# Antibody substitutions against an acidic face of SPT4

One glutamate stood out on the target, the transcription elongation factor SPT4 homolog of flowering plants (Mesangiospermae). It projected from a short helix and met arginines from both chains of the starting antibody Fv. All complexes here were modelled, and all binding outcomes were predicted from them, not measured.

Target: MGSSAPPAQIPTSFGHELRACLRCRLVKTYDQFRENGCENCPFFKMDEDPERIVDCTTPNFNGIISVMDPTRSWAARWLRIGKFVPGVYTLAVSEALPDDLQALCEEERVQYAPPKRV

Starting design: VH: QVQLVQSGAEVKKPGASVKVSCKASGYTFLRSLINWVRQAPGQGLEWMGWIYPREGFTNYAQKVQGRVTMTADTSTSTAYMDLRSLRSDDTAVYYCARRYRDYGENPISGMDVWGQGTTVTVSS VL: DIVMTQTPLSLSVTPGQPASISCKSSQSLRLTPGYYYLYWYLQKPGQPPQLLIYEASNRASGVPDRFSGSGSGTDFTLKISRVEAEDVGIYYCMQSLSSERTFGQGTKVEIK

Predicted complex (target, then binder):
Amino acid sequence: MGSSAPPAQIPTSFGHELRACLRCRLVKTYDQFRENGCENCPFFKMDEDPERIVDCTTPNFNGIISVMDPTRSWAARWLRIGKFVPGVYTLAVSEALPDDLQALCEEERVQYAPPKRV
Amino acid sequence: QVQLVQSGAEVKKPGASVKVSCKASGYTFLRSLINWVRQAPGQGLEWMGWIYPREGFTNYAQKVQGRVTMTADTSTSTAYMDLRSLRSDDTAVYYCARRYRDYGENPISGMDVWGQGTTVTVSS
Amino acid sequence: DIVMTQTPLSLSVTPGQPASISCKSSQSLRLTPGYYYLYWYLQKPGQPPQLLIYEASNRASGVPDRFSGSGSGTDFTLKISRVEAEDVGIYYCMQSLSSERTFGQGTKVEIK
């Protein structure tokens, strides 16, 4: 019983180097984003330019959950990650994706929902 | 009143190291990249790398990879560039320059504020 | 590396006349339509560089409206509608699409 998509990297530490993708909320370390980028958001090209990691991820996130089968998980459906790869996800991010990167999401025809909190 | 003030000129011998400082004021130091750019006499601009002071993330130009270390001291709002194993072709003016980012607006991804420059001369 | 090629390398202009500087990149600098990671800097004699244009076409704060940037993809242009004495210096384009930021060779602008 596994995902049909390959899983994202699992964080190697759960300390102060964790960051969450501002689009898909995937949680990895900075070095993991440097190695493979965001597995759900290859168009950000975080593995090609580490400035993309600074711009597309945040250390300011709240809560984490491990999702092994996002297509069958009630929590994944509630968090709107059911179509994303298996991995570790944050419950919430407090920062928005910058405007140019939101425009990139529109061109790639992928969904982006900014955080609703003020 | 945003300002980057660099340390003074240095004269070094080949094989030595140099550490240039860049003190920031008038803005939130943690929220910007600090780039380092050098200019050899009579030559154009050459990007060396950046540091993100908030978390210490760096990105180095391939030409200086392995010889450069960029650091930041957030308590003094000061960035440092340490270039080791100096050669005569490292003779240049070294600039620091910030890329400031403000959430909810398009970031200026260019280098909008520059230090005055630090002349480093490498001669035997 | 993305190679940035400026033309001309030197430009002598009568005051009040227009000037135009071309910058060509070896790869597209397009992030998405309307967002290009191309920047223009002016280095006046004896000074550090200063930002003129960011993201191909936006003037930085305090830059006079006689400066304009345009272009897309691989071909970009900086125009000065009426050159003034204070505009003398070396103009550089720069790309920040790749992790290895690169500058053009520079265009020296002088007054005749």

Numbering runs sequentially along each chain; antibody residues carry VH or VL, and unprefixed residues are the target's. That glutamate was E51, paired with VH R99 and VL R101. Nearby lay D49 and D55, while a second helix presented D100 and E107 to CDR-L1. The starting design served as the first reference.

Mutant 1. In VH F57->I + VH G104->Y, the phenylalanine had rested against R19 and Y30, while the CDR-H3 glycine had no steady partner. Predicted binding improved, making this the reference. Isoleucine kept Y30, and tyrosine reached A96, R117 and the P115 backbone. That added surface may have helped, though neither substitution was tested alone.

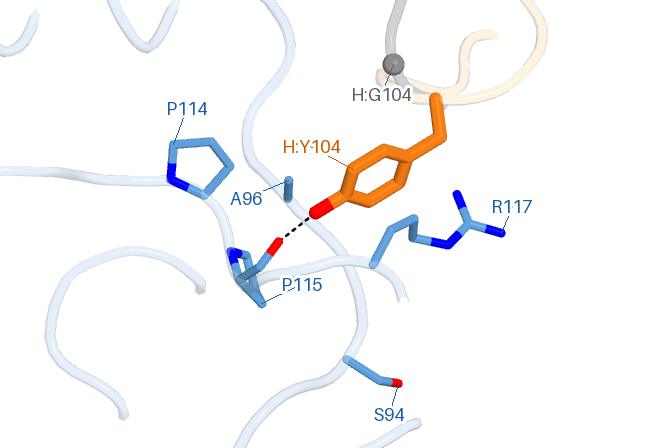
VH G104->Y beside A96, P115 and R117, with the old residue gray, the new orange and the target's blue. These views use one predicted model apiece and draw its polar contacts as dashes; the discussion ignores those that don't recur across predictions.

Mutant 2. VH R99->T + VL R30->Y replaced two arginines, the first salt-bridged to E51 and D55, the second to E107. It underperformed badly in silico. Threonine only grazed E51, and tyrosine E107, suggesting that the lost charge pairing was costly.

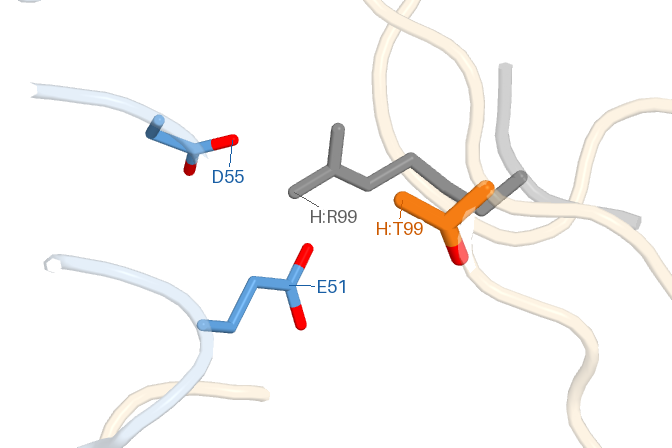
VH R99->T with E51 and D55.

Mutant 3. VH R54->E + VH Y104->K + VL Y35->R changed residues that had touched, respectively, P59; A96, P115 and R117; and D99, D100 and A103. Predicted binding was essentially unchanged. The pose shifted and both VH positions largely disengaged, but VL R35 paired with E107 in place of VL R30. Gains and losses possibly cancelled.

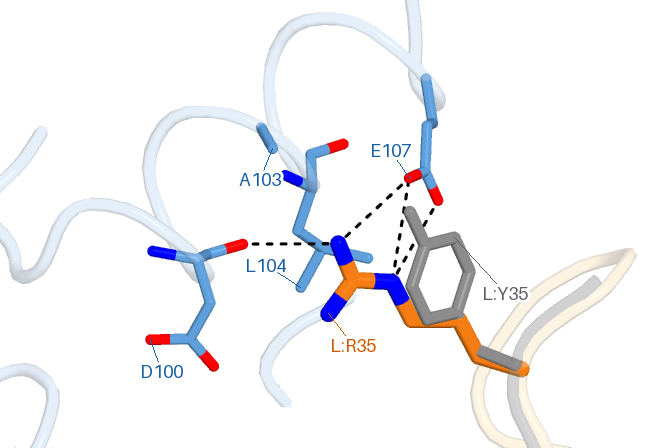
VL Y35->R with D100, L104 and E107, the old binder overlaid on the new pose.

Mutant 4. Next came VH S109->L + VL Y37->K + VL S99->A + VL R101->K. The VH serine had no stable contact; VL Y37 hydrogen-bonded to D100, VL S99 brushed D49, and VL R101 bridged D49 and E51. The mutant outperformed in silico and became the reference. VL K37 formed a salt bridge with D100, VL A99 settled against D49, VL K101 kept E51, and the leucine remained unengaged. The new charge pair was a plausible contributor.

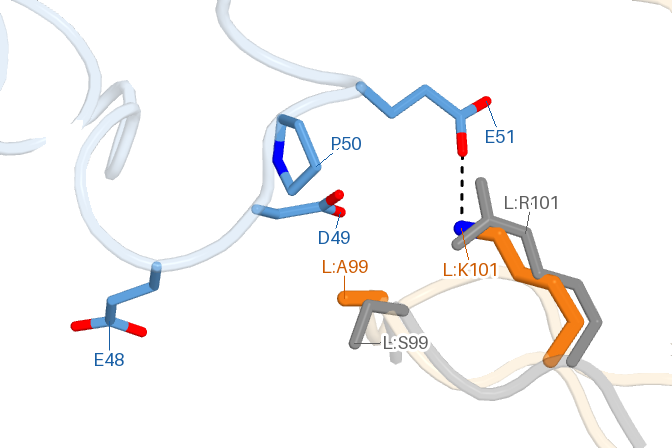
VL R101->K + VL S99->A with D49 and E51.

Mutant 5. VH R54->L + VH E55->K + VH N59->I + VH R101->P altered CDR-H2 contacts with P59, E95, R19 and P50, plus a CDR-H3 arginine holding D55, A96 and P98. Predicted binding fell sharply, and no reliable pose emerged. Proline cannot supply arginine's charge or hydrogen bonds, and lysine might have repelled R19.

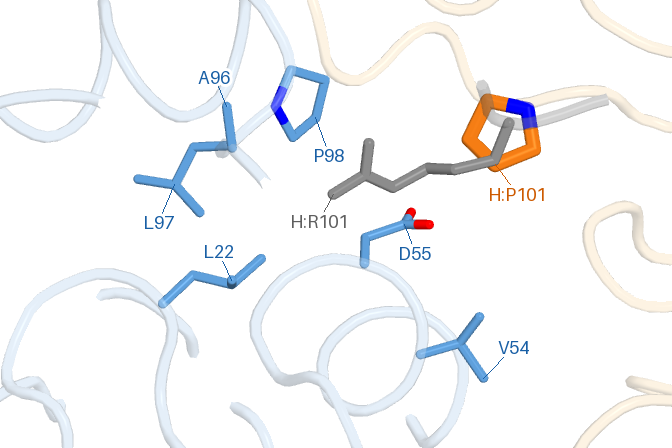
VH R101->P with D55, A96 and P98, overlaid on the earlier design's pose.

Mutant 6. VH R54->E + VH E55->F replaced the salt-bridge partners of E95 and R19, both also touching P59. It performed about level with the reference in silico. Glutamate kept P59, and phenylalanine lay against H16 and E17. VH R31 and VH R101 took up E95, the latter giving up its D55 bridge, so rearrangement perhaps compensated.

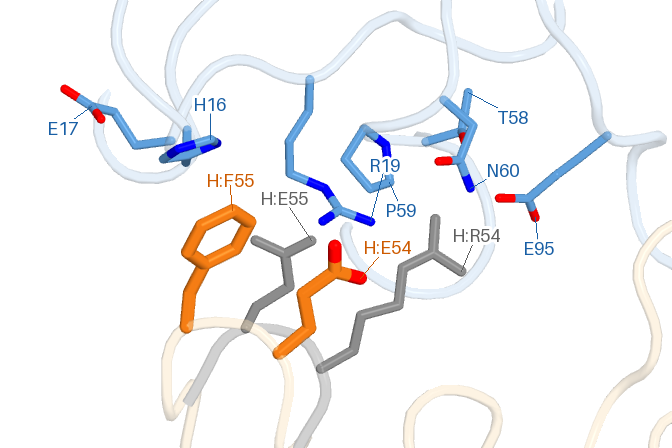
VH R54->E + VH E55->F with H16, E17, R19, P59 and E95.

Mutant 7. In VH L33->F + VH Y103->R + VL Y35->S, the leucine had touched E51 and V54, the VH tyrosine E95 and A96, and the VL tyrosine D99, D100 and A103. Predicted binding hardly moved. Phenylalanine kept the leucine's partners, while the other two positions mostly let go. A shifted pose brought CDR-L1 to K45, R52 and E108, possibly offsetting the losses.

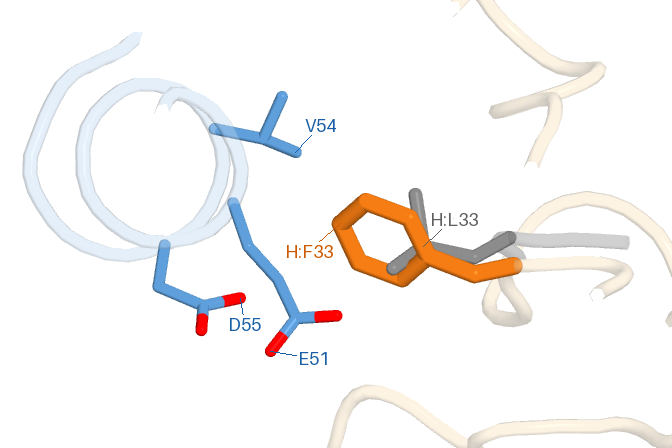
VH L33->F with E51, V54 and D55.

Mutant 8. VH Y52->S + VH E105->G + VL P33->K changed residues contacting V54, the D99 backbone and E107, respectively. The combination was predicted to strengthen binding and became the reference. Glycine preserved the backbone hydrogen bond, serine and lysine made only glancing contacts, and VH W50 gained a hydrogen bond to E51. A more positive net charge may have suited this acidic surface.

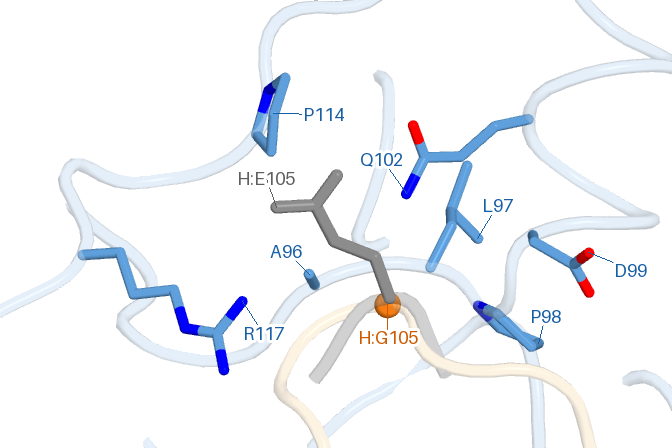
VH E105->G with P98, D99 and Q102.

Mutant 9. VH E55->D + VH I108->L exchanged the partners of R19 and P98 for close relatives. Predicted binding stayed about the same. Aspartate still bridged to R19 and leucine still covered P98, so preserving the chemistry apparently sufficed.

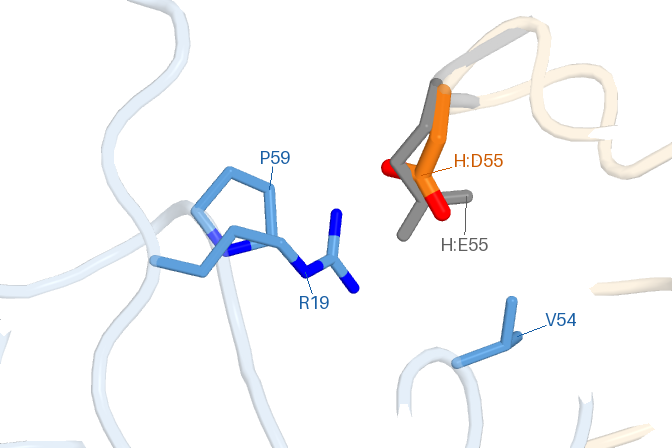
VH E55->D with R19, V54 and P59.

Mutant 10. VH E55->D + VH Y103->R + VL L31->S involved the R19 bridge, the contacts with E95 and A96, and a leucine lying against D100. Predicted binding was greatly reduced, and the complex could not be modelled confidently. Both VH substitutions had been tolerated in other combinations, so suspicion fell on losing the leucine, or on the changes together.

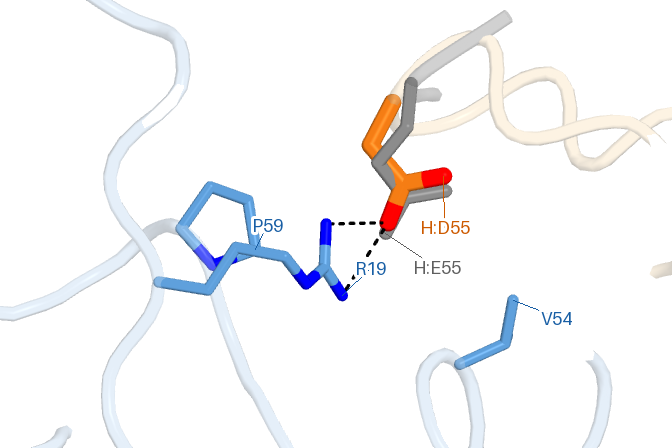
VH E55->D beside R19, V54 and P59.

Mutant 11. VL S96->R + VL L97->V changed CDR-L3 residues that had only skimmed the target, the serine at E51 and the leucine at D49 and R52. The mutant roughly matched the reference in silico. Valine stayed peripheral, while arginine bridged E51 and D55. Those acids already had positive partners, which may explain why another added little.

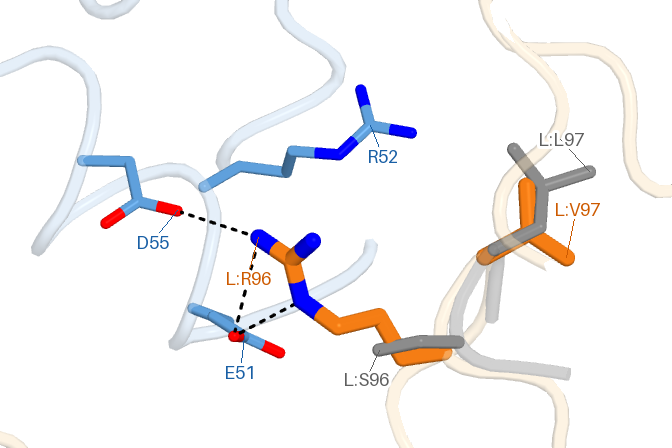
VL S96->R + VL L97->V with E51, R52 and D55.

Mutant 12. In VH R54->H + VH R101->Y + VH Y103->F + VL T32->S, the arginines had bridged E95 and D55, the tyrosine had touched E95 and A96, and the threonine had hydrogen-bonded to E107. The set was predicted to weaken binding. Much of the packing survived, but both bridges disappeared, along with the threonine's bond and the bonds from VH R101 to the V54 and D55 backbones. Packing apparently could not replace these polar contacts.

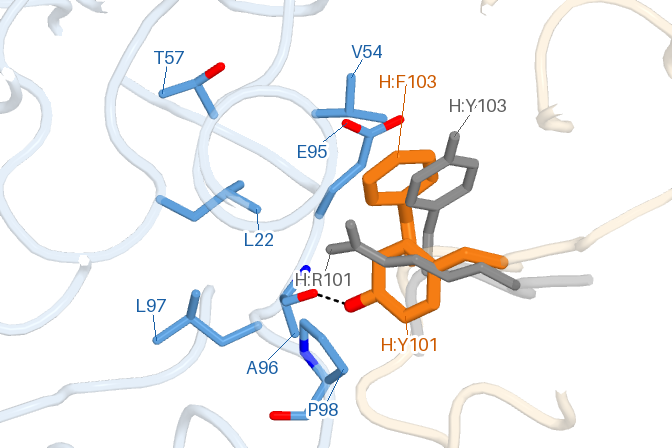
VH R101->Y + VH Y103->F with L22, E95, A96 and P98.

Mutant 13. VH P107->Y + VL Y35->D replaced two neighbours of D99, the tyrosine also covering D100 and A103. It underperformed by a wide margin in silico. Both newcomers scarcely reached the target, and VH R101 lost hydrogen bonds to the target backbone. Since mutants with arginine or serine at VL 35 had been tolerated, repulsion between aspartate and the acidic helix seemed a likely factor.

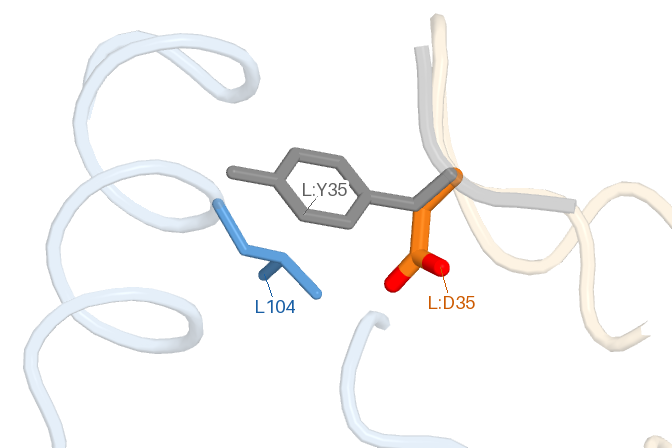
VL Y35->D with L104, the old binder overlaid on the new pose.

Mutant 14. In VH Y104->R + VL S98->F, the tyrosine had leaned on R117 and the serine had brushed D49. Predicted binding was effectively unchanged. Phenylalanine stayed marginal, and arginine sat near the like-charged R117 without evident cost, suggesting that the tyrosine was dispensable in this reference.

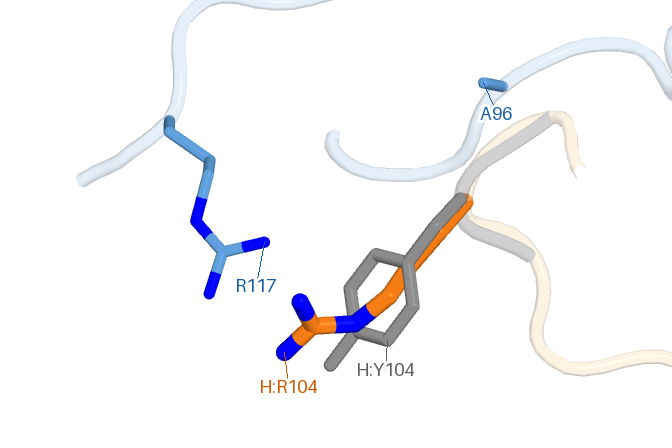
VH Y104->R with A96 and R117.

Mutant 15. VH R99->H + VL L31->N + VL Y35->R + VL A99->Y altered the bridges to E51 and D55, two contacts around D100, and the alanine against D49. Predicted binding dropped steeply, leaving no trustworthy pose. Mostly neutral histidine probably could not sustain the bridges, although losing the leucine or crowding D49 could also have mattered.

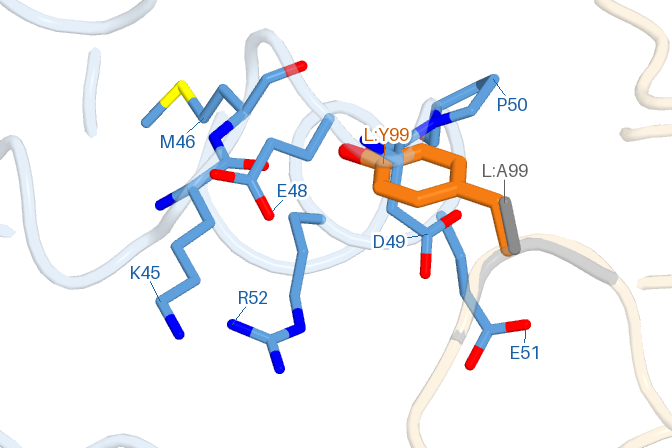
VL A99->Y with E48, D49 and R52, overlaid on the earlier design's pose.

Mutant 16. VH L33->I + VL S96->G changed two residues in light contact with E51, the leucine also grazing V54. Predicted binding was much as before. Isoleucine fitted closer to V54, glycine stayed marginal, and VH W50 lost its E51 hydrogen bond, perhaps an even trade.

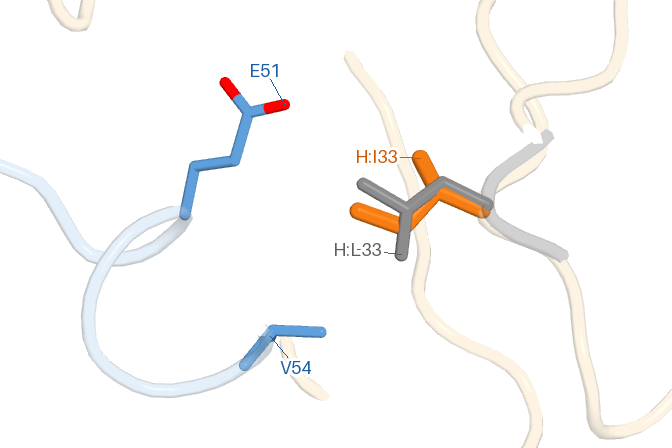
VH L33->I with E51 and V54.

The best design was mutant 8, which also carried the substitutions of mutants 1 and 4. It far outperformed the start in silico, and its interface was modelled with confidence.

Final design: VH: QVQLVQSGAEVKKPGASVKVSCKASGYTFLRSLINWVRQAPGQGLEWMGWISPREGITNYAQKVQGRVTMTADTSTSTAYMDLRSLRSDDTAVYYCARRYRDYYGNPILGMDVWGQGTTVTVSS VL: DIVMTQTPLSLSVTPGQPASISCKSSQSLRLTKGYYKLYWYLQKPGQPPQLLIYEASNRASGVPDRFSGSGSGTDFTLKISRVEAEDVGIYYCMQSLSAEKTFGQGTKVEIK

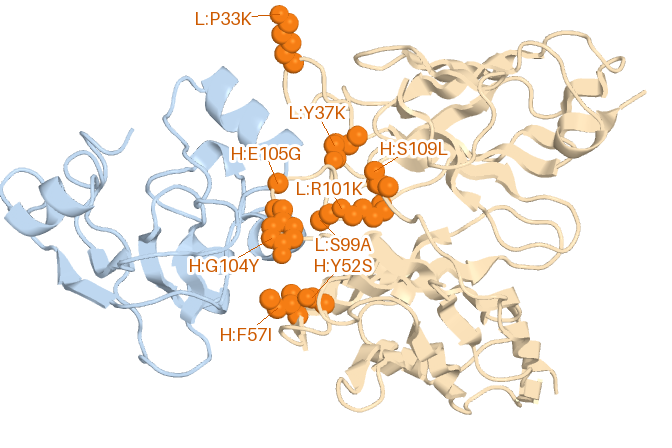
The final complex, with the target pale blue, the binder pale orange and side chains differing from the start as orange spheres.

Overall, the predictions favored positive side chains facing the target's acids: VH R99 at E51 and D55, VH R101 at D55 and the nearby backbone, VL K101 at E51, VL K37 at D100 and VL R30 at E107. Around these, the best model placed nonpolar or aromatic residues, with VH W50 over P50, E51 and V54, VH I57 against Y30, and VL L31 and VL Y35 against D100. Either acid served at VH 55, opposite R19, while VH 33, VH 104 and VL 96 tolerated variety.

Because substitutions always came in groups, the warnings remained inferences. The predictions argued against replacing VH R99 or VH R101, making VL L31 small and polar, or putting an acid at VL 35, beside a helix already rich in negative charge.